Editing a minibinder against a putative restriction endonuclease domain

The surface this binder covers is an exposed strand edge on a putative restriction endonuclease domain-containing protein from Bacillaceae, together with the hydrophobic side chains and charged patches on either side. The 90-residue minibinder pairs its second strand with that edge and lays its first helix alongside. Every structure and binding effect described here is predicted by computation rather than measured.

Target sequence: MIVPSEKKLSLEEFYKMRKGNNQLLEYIDGIVFMSPSPSTFHQRISGRLHAKLFNFLEGKECEVFHAPFDIELSDDNQEETKVVTPDLSVICDKTGLDQNKYSGSPTMIIEILGPSNQSHD

Starting binder: NLIFILKIFYLNKKTGEVEKEVPVIVIAPEDASDALMEKAKRRLKRIIKIAYEVAKSKGLKLKVEAAQPNVSASISQSKDSLSQSVDLRR

The predicted pose of the binder on its target:
Amino acid sequence: MIVPSEKKLSLEEFYKMRKGNNQLLEYIDGIVFMSPSPSTFHQRISGRLHAKLFNFLEGKECEVFHAPFDIELSDDNQEETKVVTPDLSVICDKTGLDQNKYSGSPTMIIEILGPSNQSHD
Amino acid sequence: NLIFILKIFYLNKKTGEVEKEVPVIVIAPEDASDALMEKAKRRLKRIIKIAYEVAKSKGLKLKVEAAQPNVSASISQSKDSLSQSVDLRR
């Protein structure tokens, strides 16, 4: 029986691909997914929400980030890693925050859906 | 704009108590096409799958609830105040 092998990338290979590509790529268990490029409409909504969240969170323990911003989710008992880029992420437990990404589950995420300038899924 | 709130609950397997709640707020245009809605469903299914795998790896149970948005009287005053202080209907 011939089993088709699906090409999978290591996490290191995914990050290397990101250097030579744009930041609209997500990584789930070896498989790369392209996120749609945001339209002007998406940018306006994202900007308004980010500003409102930023102002609300001033002086509090939580911080808001907007895409592109990587959320890295790793299994403690498995070596599978997922890298996703929500439109907005609120992070209150900053233990997993480093210079380039957040490792852990965010406190809240916001996804803005609308017409895409690109035809990908 | 249409606003959908998907609440992801991570539950203690023995007590059933909620250990973490992550609201996922989805904003879509009112005139979303069938194609956009299918794309939205696939993205939500992917988010739920990721949450399930995280819950499993941490020995927690996952519960997912859909909530209907409320205009200015946002729902979860006992949760992150973010959903209370931000008008998501824009």
């Amino acid at each position: 029986m011939i089993v088709p092998s699906e090409k999978k990338l290591s996490l290191e290979e995914f990050y290397k691909m990101r250097k030579g590509n744009n930041q609209l790529l997500e990584y789930i268990d070896g498989i790369v997914f392209m996120s749609p490029s945001p339209s002007t409409f998406h940018q306006r909504i994202s900007g308004r929400l980010h500003a409102k969240l930023f102002n609300f969170l001033e002086g509090k323990e939580c911080e808001v980030f907007h895409a592109p911003f990587d959320i890295e989710l790793s299994d403690d008992n498995q070596e599978e890693t997922k890298v996703v880029t929500p439109d907005l992420s609120v992070i209150c437990d900053k233990t997993g925050l480093d210079q380039n990404k957040y490792s852990g589950s965010p406190t809240m995420i916001i996804e803005i859906l609308g017409p895409s300038n690109q035809s990908h899924d | 704009n249409l606003i959908f709130i998907l609440k992801i609950f991570y539950l203690n397997k023995k007590t059933g108590e909620v250990e973490k709640e992550v609201p996922v707020i989805v904003i879509a245009p009112e005139d979303a096409s069938d194609a956009l809605m299918e794309k939205a469903k696939r993205r939500l299914k992917r988010i739920i799958k990721i949450a399930y795998e995280v819950a499993k790896s941490k020995g927690l149970k996952l519960k997912v609830e859909a909530a209907q948005p409320n205009v200015s009287a946002s729902i979860s005053q006992s949760k992150d105040s973010l959903s209370q202080s931000v008008d998501l209907r824009r």

Each variant is made from, and compared with, the best design so far, which I call the template. Edits always refer to the binder.

The first variant is I50K, in the helix, where the isoleucine rests against target I28 and K82. In silico, I50K should lower affinity for the target sharply. No reliable bound arrangement emerges, so there are no new contacts to inspect. Probably the lysine gives up hydrophobic packing while bringing a positive charge next to target K82. The template stays.

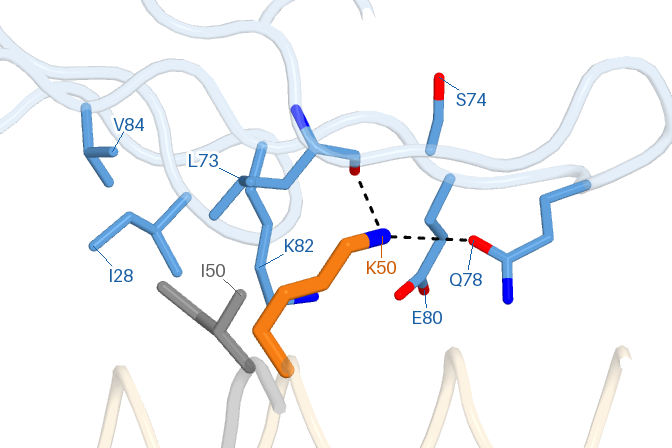
Binder edit I50K near target I28, L73, K82 and V84, with the old side chain gray, the new one orange and target residues blue. Dashes in these pictures mark polar contacts in a single prediction; the text counts only contacts that most of the models share.

E53K reverses the charge of a helix glutamate that forms a salt bridge with target K82 and sits near the acidic target residues D29 and E80. In terms of predicted binding, it is neither a gain nor a loss, and it is not kept. The lysine bridges to target D29 and still lies against K82, while binder I47 loses touch with target E111. Trading one salt bridge for another may simply even out.

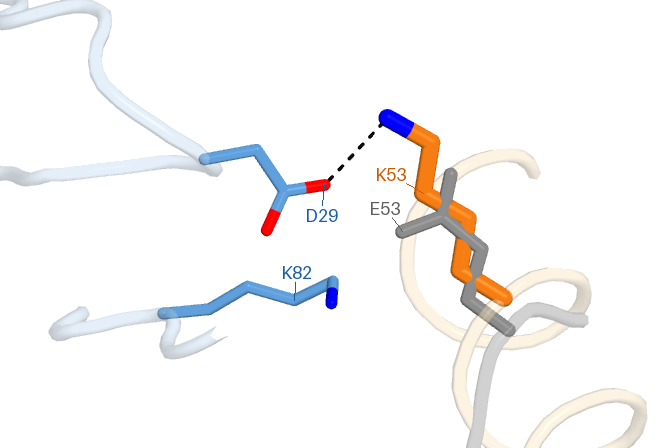
E53K with target D29 and K82.

Next come V22E and S81F together. Binder V22, on the pairing strand, grazes target P106, T107 and M108, and binder S81, in a loop, contacts target F56. Here's the takeaway for this pair: predicted binding deteriorates badly, so the template stands. The complex cannot be placed with confidence. A charge beside the paired strands or a bulky ring crowding target F56 could be responsible, but this variant cannot separate them.

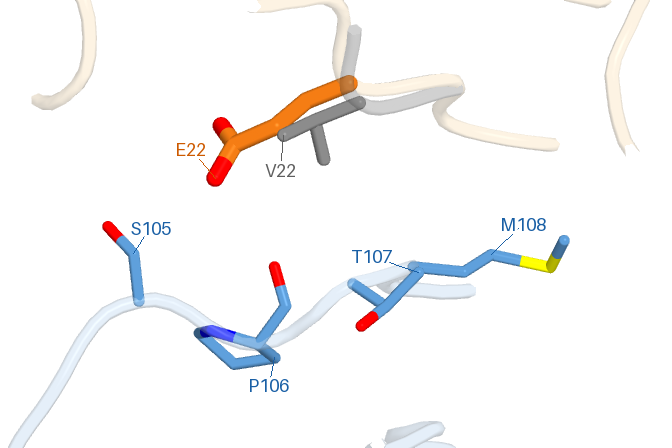
V22E with target S105, P106, T107 and M108.

D80S changes a loop aspartate that has no lasting contact with the target. When it is modeled, the stability of the complex is essentially unaffected, and the edit is dropped. The serine finds no partner either. Elsewhere, the salt bridge from binder K39 to target D121 disappears, and binder E53 is no longer close to target E80.

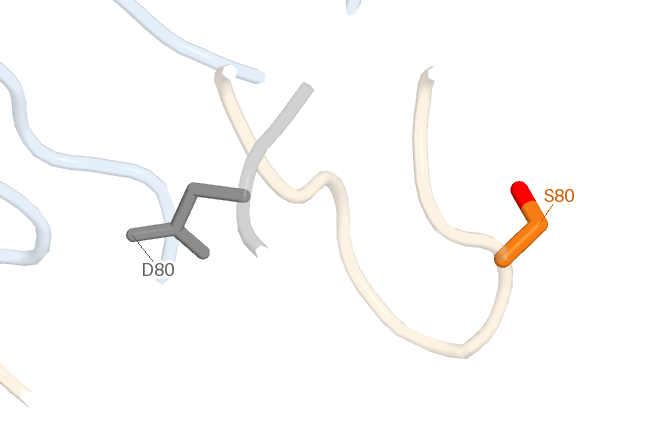
D80S, with the old binder laid onto the new pose and no target residue near enough to draw.

R42D reverses a helix charge that has no steady target partner in this template. The edit has a neutral influence on computed binding and is not carried forward. The aspartate is just as unengaged. Binder N1 picks up target F41, and binder K39 again loses target D121, which suggests that this bridge matters little.

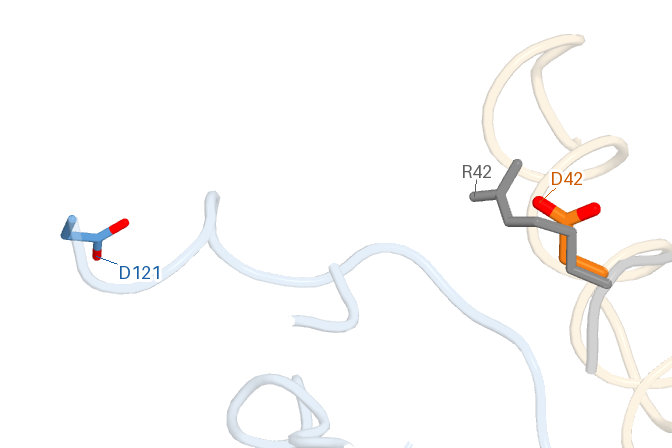
R42D with target D121.

R42Q and R43A replace that same arginine and its neighbor, which forms a salt bridge with target E111. With these edits, predicted binding comes out weaker than for the template, which is retained. No trustworthy pose is found. Since position 42 has just tolerated a charge reversal, losing the R43 bridge is the likelier cause, although R43A is not tested alone.

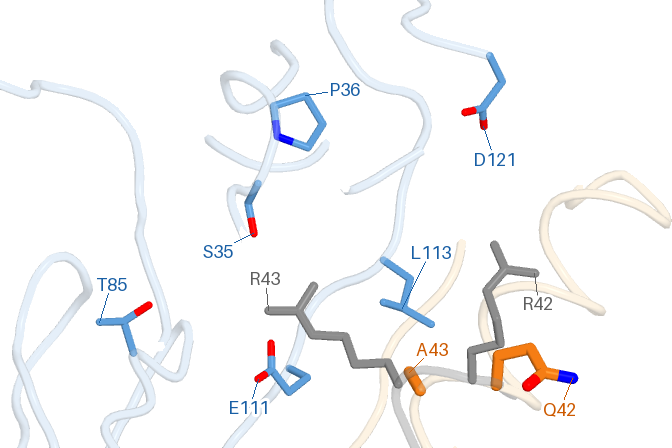
R42Q and R43A with target residues including E111, L113 and D121.

E53D shortens the glutamate that pairs with target K82 near target D29 and E80. In silico, it should raise affinity for the target, and this variant becomes the template. The aspartate keeps the bridge and packing with target K82 and remains near D29, but is no longer close to E80. The bridge from binder K39 to target D121 goes. Less repulsion may help, but D80S also removes the closeness to target E80 and E53K removes the like charge, both without benefit. The fit of the shorter side chain may therefore matter too.

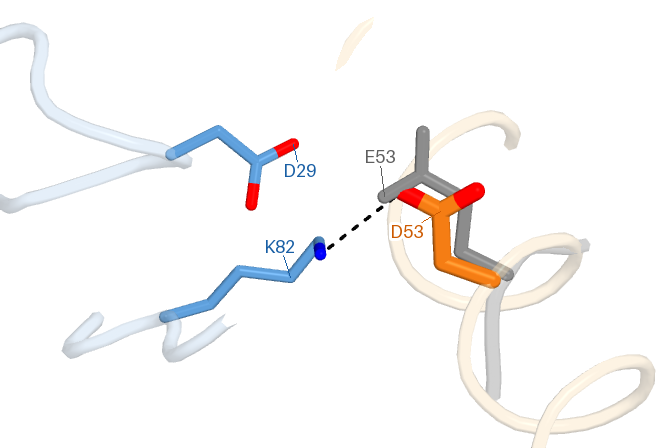
E53D with target D29 and K82.

P23I sits on the pairing strand, where the proline contacts target M108 and makes a backbone hydrogen bond with target I109. In terms of predicted binding, it is an improvement over the template and is carried forward. The isoleucine keeps those contacts and adds a backbone hydrogen bond with target T107. Proline has no amide hydrogen to donate, so replacing it plausibly lets the strands pair further. Elsewhere, binder I27 gains target I110, while binder R46 and I47 lose target F33 and E111, respectively.

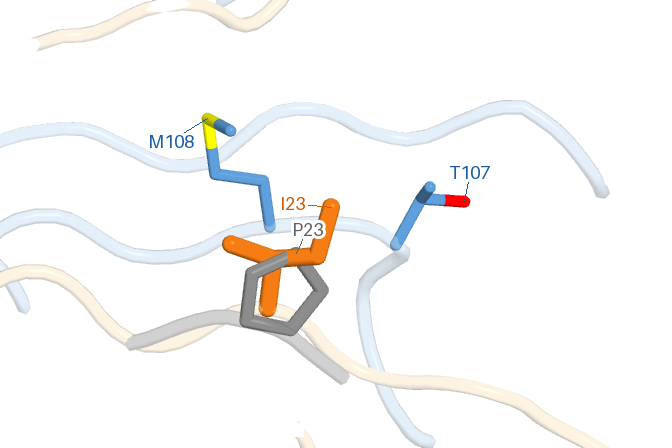
P23I with target T107 and M108.

V54I enlarges a helix valine that leans on target L73. The takeaway here is that computed binding holds steady, so the valine stays. Isoleucine touches the same leucine, and its extra carbon apparently finds nothing more to cover.

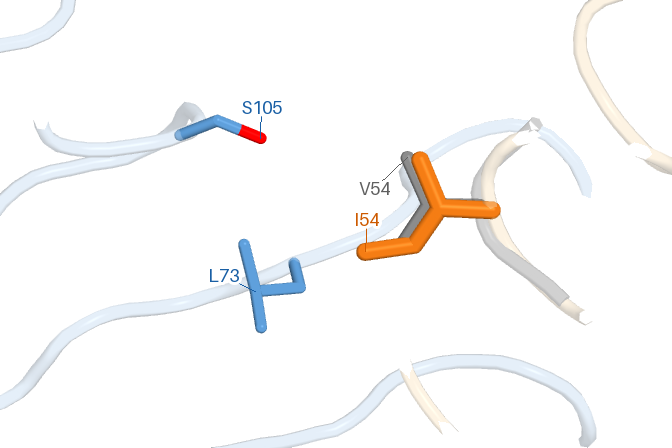
V54I with target L73 and S105.

E21I and A28L lie toward opposite ends of the pairing strand, where the glutamate only brushes target T107 and the alanine only brushes target L113. When the pair is modeled, the complex is stabilized, and both edits join the template. Binder I21 still just reaches target T107, and binder L28 makes light contact with target F41 as well as L113. Extra hydrophobic coverage and isoleucine's preference for strands are plausible reasons, but the contacts are faint and neither edit can be credited alone.

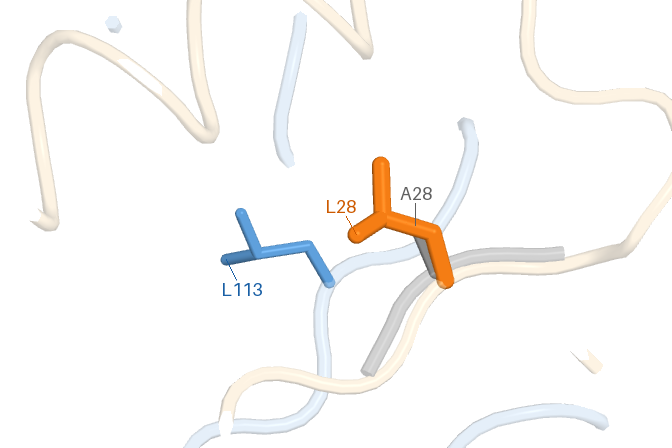
A28L with target L113.

L28K and A40I change that new leucine, lightly touching target F41 and L113, and a helix alanine that also grazes target L113. Together, these edits within the binding region strongly disfavor predicted binding and are discarded. The model settles on no dependable pose. Lysine may be a poor match for this hydrophobic patch, isoleucine may be too large for the space at position 40, or both.

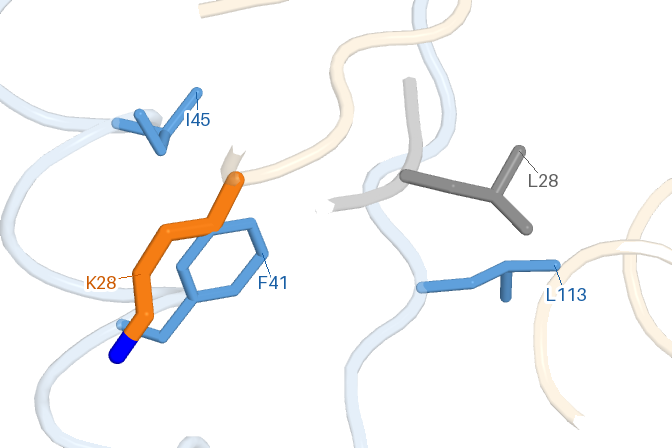
L28K with target F41, I45 and L113, the variant laid onto the earlier design's pose.

K58R swaps a helix lysine that forms a salt bridge with target D76. With arginine there, expected binding comes out about equal to the template's, and the lysine is retained. The arginine only skims target S74 and D76, so the original bridge probably contributes little.

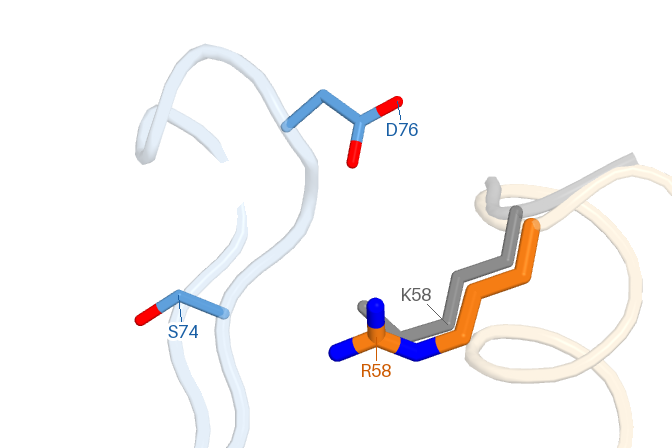
K58R with target S74 and D76.

L36F puts a ring in place of a helix leucine nestled against target L113 and G114. In silico, it should lower affinity for the target, so the template is unchanged. The phenylalanine contacts target G114 and P115, and the binder shifts. Binder P29, I75 and K79 now touch target P115, M108 and E61, respectively, but binder R46 loses a salt bridge with target E26. The ring seems to push the binder out of a better fit, and the added contacts do not make up for it.

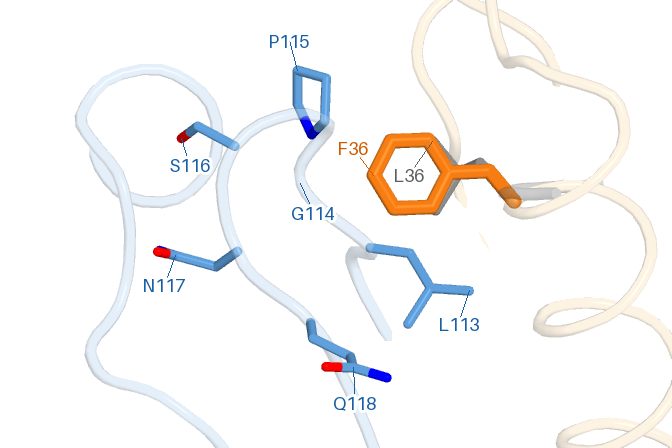
L36F with target L113 through Q118.

V22R and I23T are neighbors on the pairing strand. The valine lightly touches target S105, P106 and T107, while the isoleucine contacts target M108 and pairs with the backbone of target T107 and I109. In terms of predicted binding, the variant is neither ahead of nor behind the template, which stays. The threonine keeps the isoleucine's contacts, consistent with the backbone being what counts there. The arginine lies on target T107 and hydrogen bonds to the backbone of target S105 and P106. However, the pose shifts and binder K20 lets go of target S105, so gains and losses may cancel.

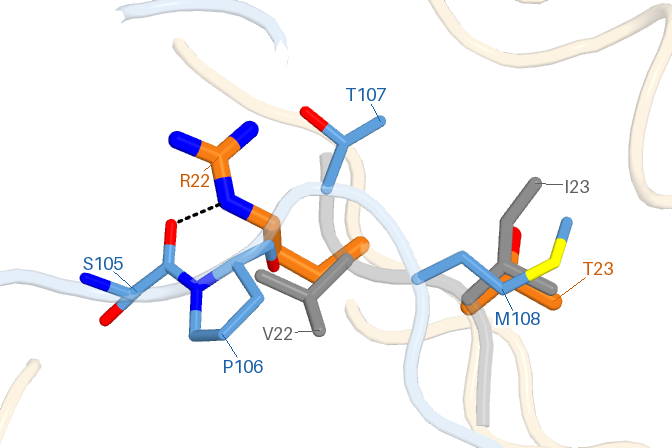
V22R and I23T with target S105, P106, T107 and M108.

R42F replaces a helix arginine that, in the current template, forms a salt bridge with target D121. The takeaway is that modeled binding stays level, and the edit is not adopted. The phenylalanine has no persistent target contact. The lost bridge is probably exposed to water, where charge pairs are often worth little.

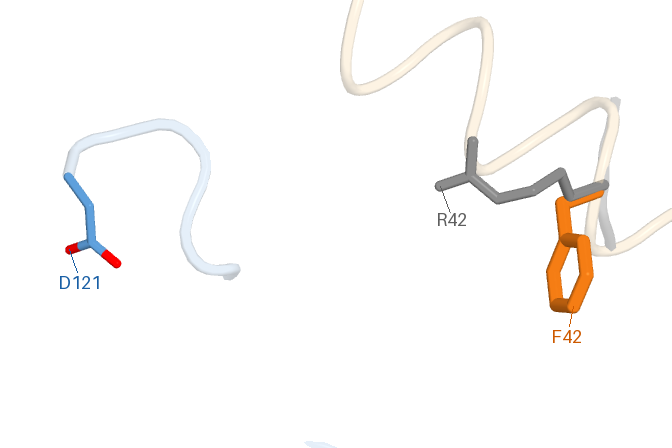
R42F with target D121.

S76E and D87E fall on the binder's fourth and fifth strands, where neither original residue has a steady contact with the target. When they are modeled, the complex is stabilized, and the variant becomes the template. Neither glutamate engages the target, though binder I47 now rests on target I109. The contacts do not really explain this result, and any effect may be indirect.

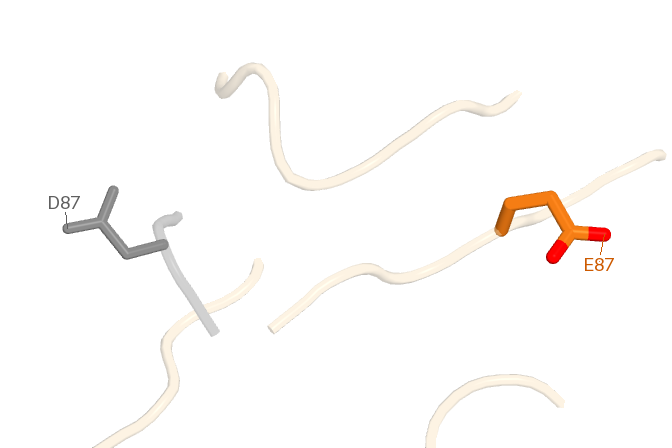
D87E, with the old binder laid onto the new pose and no target residue near enough to draw.

That variant is the best overall. It carries E21I, P23I, A28L, E53D, S76E and D87E, has a confidently modeled interface, and is predicted to bind far better than the starting design.

Final binder: NLIFILKIFYLNKKTGEVEKIVIVIVILPEDASDALMEKAKRRLKRIIKIAYDVAKSKGLKLKVEAAQPNVSASIEQSKDSLSQSVELRR

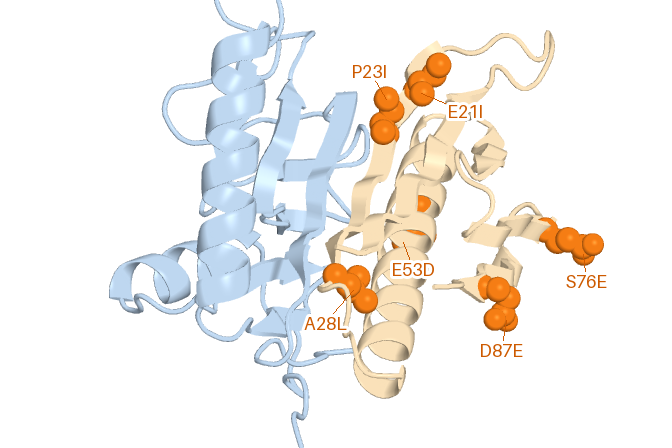
The whole final complex, with the target pale blue, the binder pale orange and side chains that differ from the start as orange spheres.

For this target, the predictions favor a binder strand whose positions 23, 25 and 27 pair with the target backbone from T107 to L113. Position 23 does best with a residue that can donate a backbone hydrogen bond, such as isoleucine, and the isoleucines at 25 and 27 cover target M108, I110, I112 and I45. Hydrophobic residues at binder 21 and 28 are favored as a pair.

Along the binder helix, the predictions favor leucine at 36, a hydrophobic residue at 50, a short acid at 53 facing target K82, and probably arginine at 43 facing target E111. Binder positions 42, 54 and 58 tolerate the single edits tried. The predictions argue against proline at 23, an aromatic ring at 36 and lysine at 50, and also against the combinations V22E with S81F, R42Q with R43A, and L28K with A40I.